# Editing a nanobody against Thermanaerovibrio cytidine deaminase

An arginine on a helix of Thermanaerovibrio cytidine deaminase stands out at this site, where several side chains of a starting nanobody converge on it. Structures and effects on binding described here are all computed, not measured.

Target sequence: MINLTEEELDRLWELALKARGRAYSGYSGFSVGAALLCDDRKVFLGCNVENSSYGLTQCAERSAICSMVAAGSSKPVAIAVRGPEDVDCSPCGACRQVLMEHNPDMLVLFQWGGQRVEVRCRELLPYGFELKERD

Starting nanobody: QVQLVESGGGLVQAGGSLRLSCAASGFTFRIKAMYWYRQAPGKEREWVAAINLKDGSTRYADSVKGRFTISRDNAKNTVYLQMNSLKPEDTAVYYCNVLVELSPTIYETYWGQGTQVTVSA

Computed backbone of the complex, before any changes:
Amino acid sequence: MINLTEEELDRLWELALKARGRAYSGYSGFSVGAALLCDDRKVFLGCNVENSSYGLTQCAERSAICSMVAAGSSKPVAIAVRGPEDVDCSPCGACRQVLMEHNPDMLVLFQWGGQRVEVRCRELLPYGFELKERD
Amino acid sequence: QVQLVESGGGLVQAGGSLRLSCAASGFTFRIKAMYWYRQAPGKEREWVAAINLKDGSTRYADSVKGRFTISRDNAKNTVYLQMNSLKPEDTAVYYCNVLVELSPTIYETYWGQGTQVTVSA
Repeated sequence: MINLTEEELDRLWELALKARGRAYSGYSGFSVGAALLCDDRKVFLGCNVENSSYGLTQCAERSAICSMVAAGSSKPVAIAVRGPEDVDCSPCGACRQVLMEHNPDMLVLFQWGGQRVEVRCRELLPYGFELKERD
Repeated sequence: QVQLVESGGGLVQAGGSLRLSCAASGFTFRIKAMYWYRQAPGKEREWVAAINLKDGSTRYADSVKGRFTISRDNAKNTVYLQMNSLKPEDTAVYYCNVLVELSPTIYETYWGQGTQVTVSA
């Protein structure tokens, strides 16, 4: 498990804020940015991309994961998620499952109770679905 | 792409001073921030100082505030760490680290090989 310094977490937190500024969120006005750190030292930005057909809306976390995979990186170790100031902004249930697919032990940073909360991904999705391993 | 070479380390008595340099080459115009870290034997790497290359703002770890100063020389693509009032607990390998913008949505960090600083009692 990679230990990140507080300065490295702050860096990721600020990159998520930068990504939030690019959100396509005119339907709700709720813009979210994400910064996804991988073990290869790369950081992938994502932001939410809303659609008038609400089921087609893409969350910031999923956008960042898609960018990571498309760029050929494979092991995320931390993600920062930022929404509007002074509101709770945790990953939605679908995004928790997406993050769990790639690394249950990745560190997830988000806004809750006026603070930056830091938890492991598996703590956000207790009893989460995993496909059974084969021999 | 970006190469980092630290220099200026050495042996110094407690209370003394050293100036570390980090020279960057390659895609230096894409560097957004530069950092100093250190790692003592048997300890985890710790952050020491940072400089934002856009606005020049600086930040320091509590353990070095008032004693260390980070600065830059854009003409030489070089960042410095001036270390004053050195203590034996400052003994470590000092690493330069940079944040590089590869594209508007992808960033990467690079590390130098480090320079040894030894502070004798």

Numbering is sequential along each chain, with no antibody scheme. Residues belong to the binder unless marked as the target's.

The arginine is target R11, approached by Y35, Y37, N97 and L99. Nearby, the binder's CDR3 loop pairs backbone to backbone with the target strand running from R41 to L45. Each step edits the current lead, initially the starting design.

## Step 1: E108K, T109D

Problem: E108 lies against target R41 and K42, forming a salt bridge with R41, while T109 hydrogen-bonds to R41 through its backbone. What follows from E108K and T109D?

Solution: The pair is expected to enhance affinity and becomes the current lead. K108 keeps the packing and hydrogen-bonds to the backbone of target D40, and I106 gains contact with target K42. D109 gives up the backbone bonds but bridges target R11 and R41. Engaging both arginines may outweigh repulsion from nearby target E8, though neither edit is isolated.

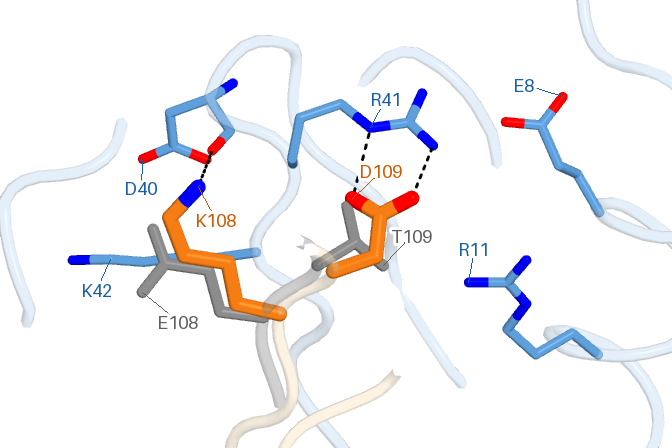
E108K and T109D near target E8, R11, D40, R41 and K42, with old side chains gray, new ones orange and target residues blue. Throughout, dashed lines are the polar contacts of just the one model drawn; the text counts only contacts that most of the models share.

## Step 2: Y35E, R59N

Problem: Y35 rests on target E7 and R11, and R59 forms a salt bridge with E7. How do Y35E and R59N fare?

Solution: They come out far behind in the prediction, with no reliable placement of the binder. Adding an acid near target E7 while removing its positive partner is a plausible cause.

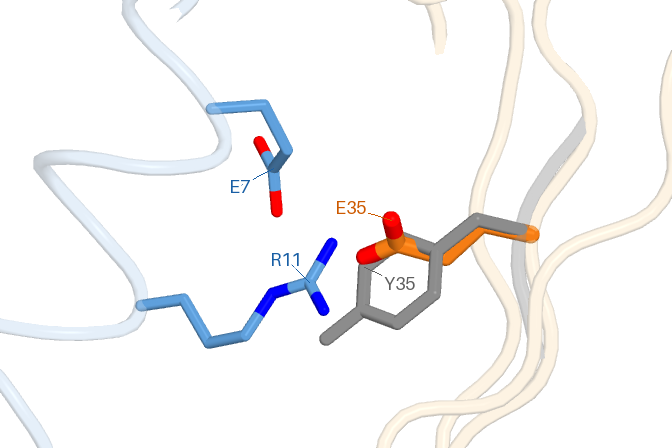
Y35E beside target E7 and R11, overlaid on the earlier pose.

## Step 3: Y35F, Y107R

Problem: Y35 meets target E7 and R11. Y107 nestles against target L15, K18 and L45 and shares a backbone hydrogen bond with V43. What do Y35F and Y107R do?

Solution: The modelled interface deteriorates sharply, and the binding geometry becomes uncertain. Arginine probably suits a patch of leucines and a lysine poorly, although Y35F may contribute.

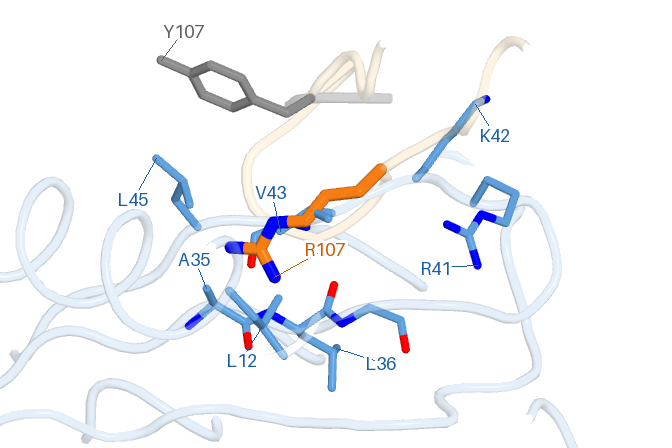
Y107R overlaid on the earlier pose, near target L12, A35 to L37 and R41 to L45.

## Step 4: V100T, K108E

Problem: V100 has no lasting target contact, while K108 lies along target R41 and K42 and bonds to the D40 backbone. What happens with V100T and K108E?

Solution: The edits are expected to reduce affinity greatly. T100 stays off the target. E108 bridges target K42, and binder R45 bridges target E8. However, the D40 bond disappears, as do Y37's bond to target R11 and I106's contact with target K42. The new charge pairs apparently fail to compensate.

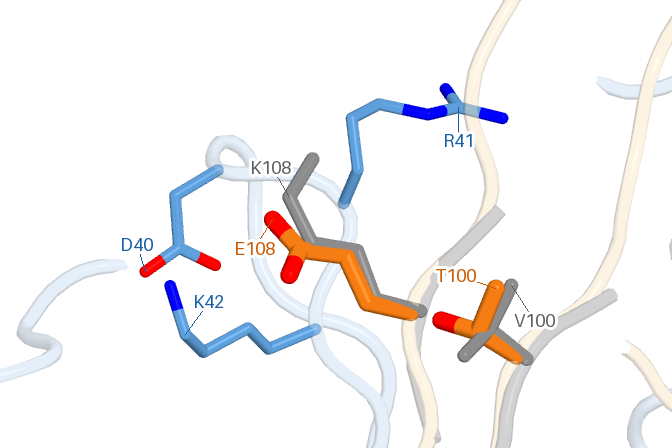
K108E and V100T with target D40, R41 and K42.

## Step 5: I106V, K108R, D109N

Problem: I106 touches target K42 and F44, K108 bonds to target D40, and D109 bridges target R11 and R41. How does the prediction respond to I106V, K108R and D109N?

Solution: The variant falls far behind, without a trustworthy pose. Each edit looks conservative, but asparagine lacks the charge that pairs with the arginines, which may be part of the cost.

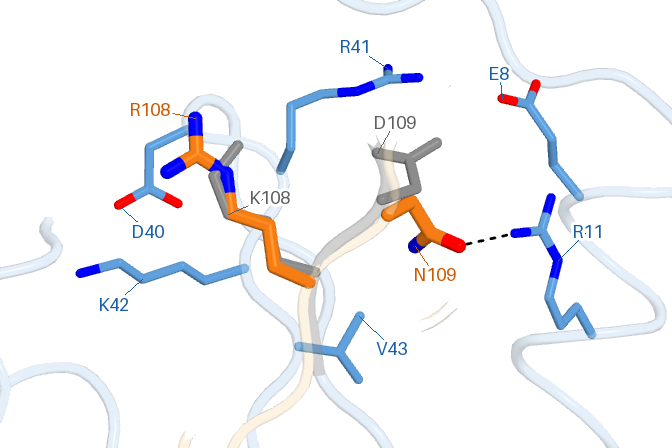
D109N and K108R near target E8, R11 and D40 to V43.

## Step 6: N97R, I106H, D109Y

Problem: N97 hydrogen-bonds to target R11, I106 leans on target K42 and F44, and D109 pairs with target R11 and R41. What comes of N97R, I106H and D109Y?

Solution: A large reduction in affinity is predicted, and the complex cannot be modelled with confidence. Target R11 would lose an acidic partner and face another arginine, a likely mismatch.

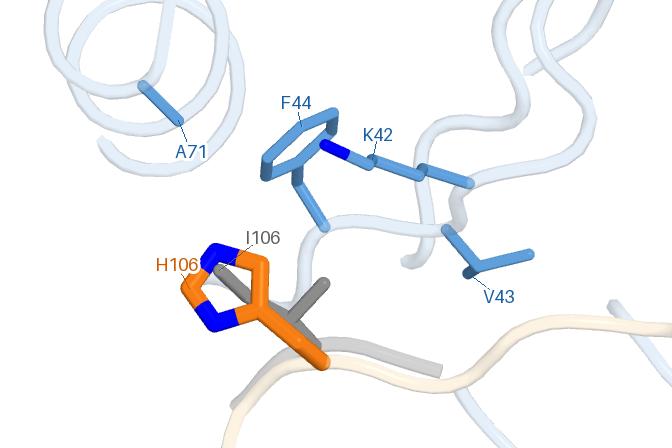
I106H overlaid on the earlier pose, near target K42, V43, F44 and A71.

## Step 7: R59S, L99A, D109L

Problem: R59 bridges target E7, L99 presses against target R11, and D109 bridges target R11 and R41. What is the effect of R59S, L99A and D109L?

Solution: The modelled interface deteriorates severely, leaving no dependable pose. Charge pairing and nonpolar cover are removed together, so their shares cannot be separated.

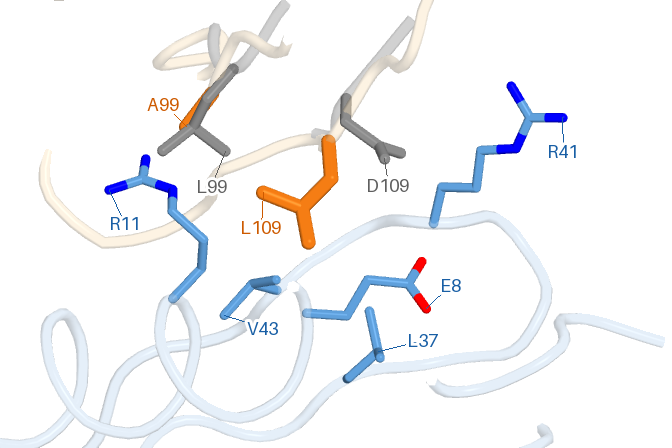
D109L and L99A near target E8, R11, L37, R41 and V43.

## Step 8: I106T, Y107S, D109A

Problem: I106 contacts target K42 and F44, Y107 covers target L15, K18 and L45, and D109 engages target R11 and R41. Where do I106T, Y107S and D109A leave the design?

Solution: It comes out far behind in the prediction, its placement unresolved. The smaller side chains presumably leave the hydrophobic patch uncovered and the arginines without their acid.

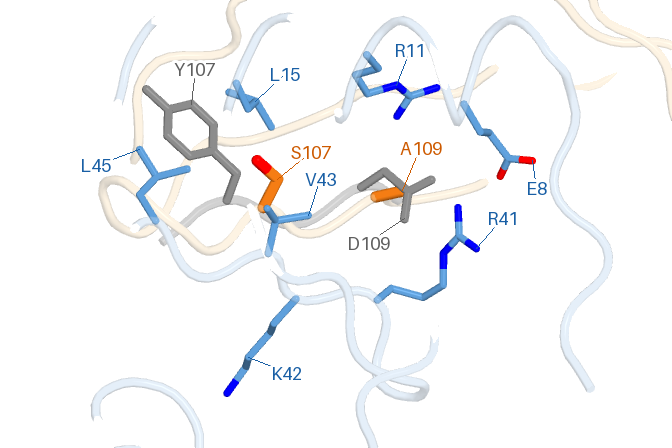
Y107S and D109A overlaid on the earlier pose, near target E8, R11, L15, R41 and L45.

## Step 9: T58A, K108Y

Problem: T58 makes no persistent target contact, and K108 spans target D40, R41 and K42. What do T58A and K108Y bring?

Solution: Expected affinity drops steeply. A58 makes no contact either, and Y108 keeps the packing but loses the D40 bond. Binder R45, Y107 and D109 gain polar contacts with target E8, K18 and R41 respectively. Yet Y37 and L99 release target R11, and I106 releases target K42, suggesting a less favorable seating overall.

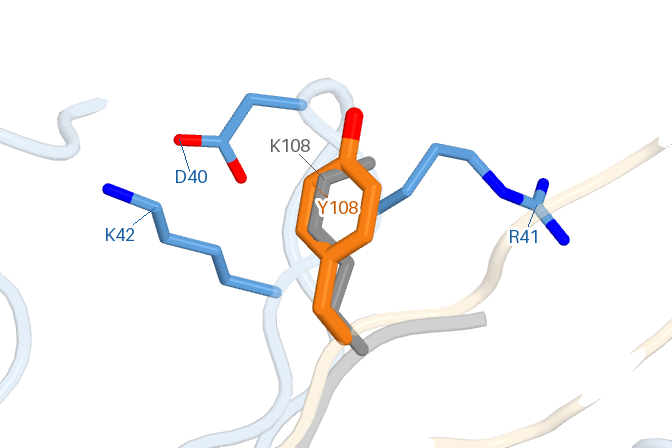
K108Y with target D40, R41 and K42.

## Step 10: F29H, K32V, A33S

Problem: F29, K32 and A33 sit in CDR1, none in steady contact with the target. How do F29H, K32V and A33S compare?

Solution: The modelled interface improves, and this variant becomes the current lead. The new residues also stay clear of the target, so their contacts do not explain the gain. An indirect effect on loop shape is possible.

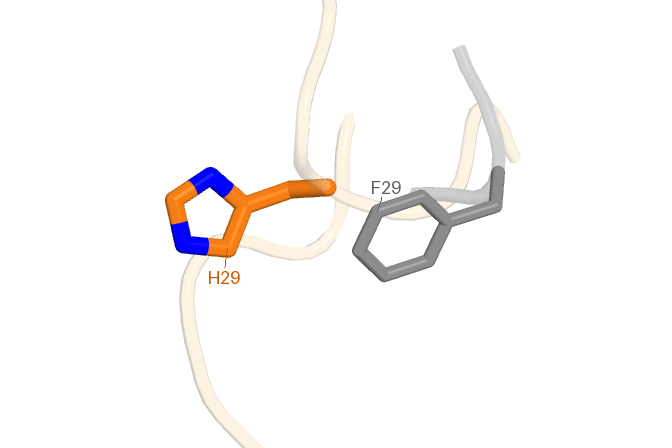
F29H, with the old binder overlaid on the new pose and no target residue close enough to draw.

## Step 11: Y35F, Y107F

Problem: In the current lead, Y35 lies on target E7 and R11 and also hydrogen-bonds to R11. Y107 covers target L15, K18 and L45. What happens when Y35F and Y107F remove both hydroxyls?

Solution: The pair is expected to reduce affinity. F107 preserves the tyrosine's contacts, whereas F35 keeps only the packing against target R11. That points to position 35, without proving it responsible.

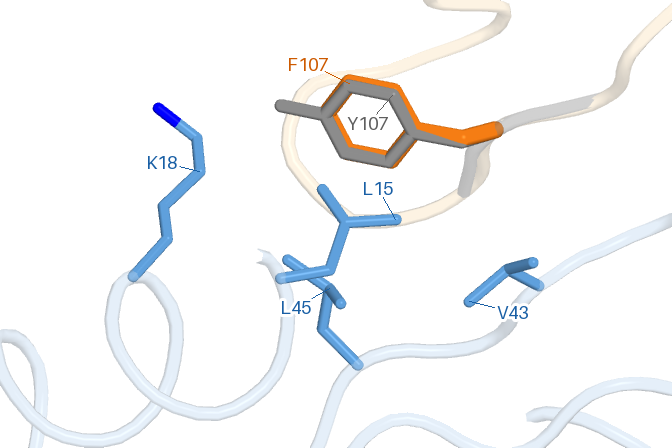
Y107F with target L15, K18, V43 and L45.

## Step 12: Y35Q, I106Y

Problem: Y35 engages target E7 and R11, and I106 now rests on target F44 alone. What results from Y35Q and I106Y?

Solution: The prediction puts the variant far behind and settles on no convincing pose. Glutamine lacks the broad ring face of Y35, and tyrosine may be too bulky at 106.

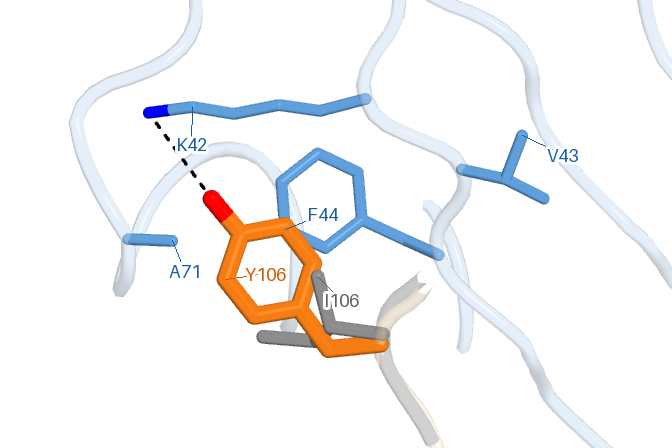
I106Y near target K42, V43, F44 and A71.

## Step 13: Y35Q, R59N

Problem: Y35 contacts target E7 and R11, while R59 bridges E7. How does Y35Q fare alongside R59N?

Solution: The modelled interface deteriorates greatly. Q35 only grazes target E7 and R11, and N59 has no stable contact. Losing both the ring and the salt bridge probably loosens the hold on this helix.

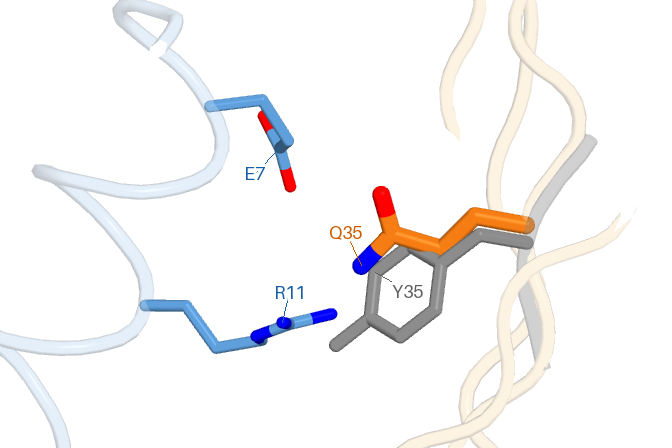
Y35Q with target E7 and R11.

## Step 14: Y35H, L102Y

Problem: Y35 offers packing to target E7 and R11 and a hydrogen bond to R11. L102 just brushes target K42. What do Y35H and L102Y change?

Solution: The design comes out behind in the prediction. H35 retains the E7 contact and the R11 bond but no longer lies against R11, perhaps because its ring is smaller. Y102 finds no steady partner, and K108 loses its bond to target D40.

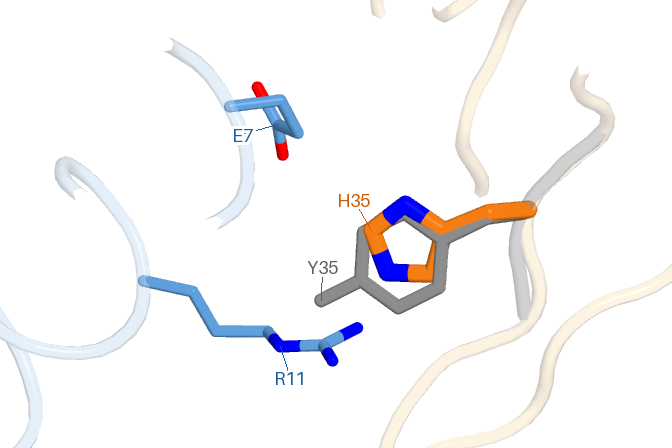
Y35H with target E7 and R11.

## Step 15: P104R, I106Y, Y107W

Problem: The P104 backbone hydrogen-bonds to target R22, I106 meets target F44, and Y107 covers target L15, K18 and L45. What follows from P104R, I106Y and Y107W?

Solution: The edits are expected to reduce affinity sharply, and no credible pose emerges. Larger rings may crowd the strand pairing, while R104 removes proline's rigidity and adds positive charge near target R22.

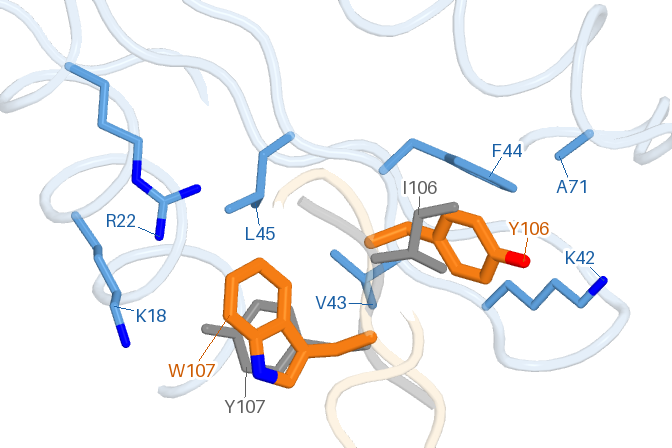
Y107W and I106Y near target K18, R22, K42 to L45 and A71.

## Step 16: K54D, I106T, K108Y

Problem: K54 has no regular target partner, I106 touches target F44, and K108 spans target D40 to K42. How do K54D, I106T and K108Y turn out?

Solution: Predicted affinity falls. D54 stays off the target, and T106 and Y108 preserve the packing at their positions. Likely costs are the missing D40 bond, D109's lost packing against target R41, and binder R30 approaching the like-charged target K18.

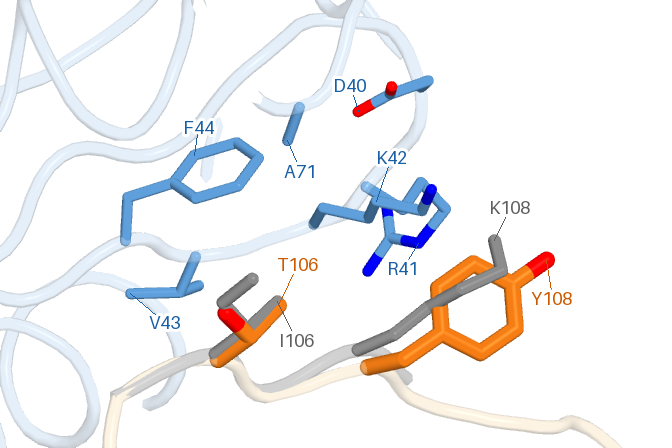
K108Y and I106T near target D40 to F44 and A71.

## Step 17: R59K, L99D, I106W

Problem: R59 pairs with target E7, L99 lies against target R11, and I106 meets target F44. What do R59K, L99D and I106W produce?

Solution: The variant lands far behind in the prediction, with its docking in doubt. Aspartate could attract target R11 but sacrifices leucine's nonpolar surface, and tryptophan may overfill position 106.

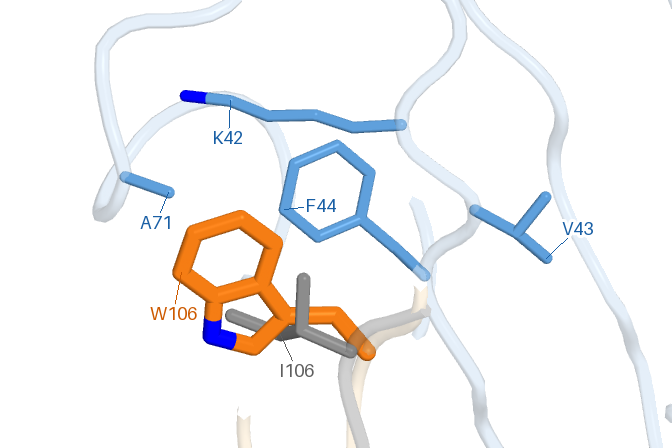
I106W near target K42, V43, F44 and A71.

## Step 18: D55T, V100T, K108Y

Problem: D55 and V100 lack steady target contacts, while K108 lies along target R41 and K42 and bonds to D40. What is the result of D55T, V100T and K108Y?

Solution: The modelled interface deteriorates by a wide margin. Neither threonine engages the target. Y108 keeps the packing and trades the D40 bond for one to target R41, while binder R30 again nears target K18. These shifts may contribute, but hardly explain so large a loss.

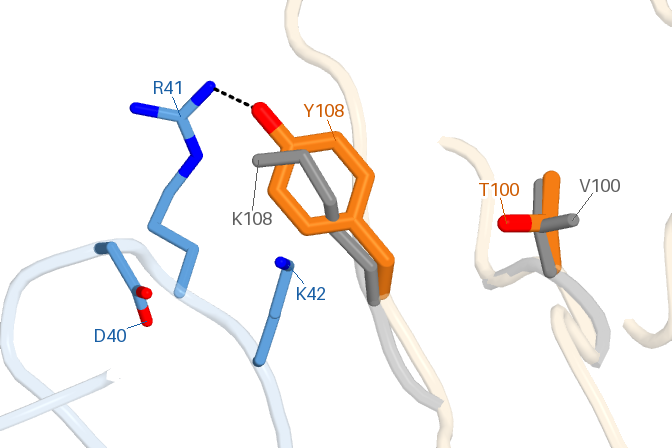
K108Y and V100T with target D40, R41 and K42.

## The resulting design

The best design is that of step 10, carrying F29H, K32V, A33S, E108K and T109D. It comes out far ahead of the start in the prediction, with a confidently modelled interface.

Final sequence: QVQLVESGGGLVQAGGSLRLSCAASGFTHRIVSMYWYRQAPGKEREWVAAINLKDGSTRYADSVKGRFTISRDNAKNTVYLQMNSLKPEDTAVYYCNVLVELSPTIYKDYWGQGTQVTVSA

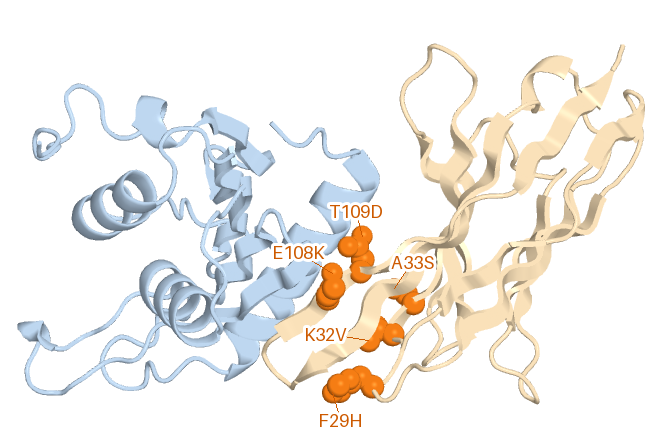
The final complex, with the target pale blue, the binder pale orange and side chains that differ from the start as orange spheres.

## What this target wants

Because edits come in groups, these preferences are inferences. Around target R11, the predictions favor a ring with a hydroxyl at Y35, nonpolar cover from L99, and an acid at D109 that also reaches target R41. Y37 and N97 supply further hydrogen bonds to R11, while W47 and the positive R59 attend to target E7.

Along the target strand, they favor preserved backbone pairing at T105 and Y107, a compact hydrophobic residue such as I106 against target F44, and a tyrosine-sized ring at 107 over target L15, K18 and L45. Lysine is preferred at 108, where it reaches the target D40 backbone.

The predictions disfavor combinations that neutralize 59 or 109, replace Y35, put large rings at 106, or introduce positive charge near target R11 or K18. They also suggest that CDR1 residues away from the contact surface are worth varying.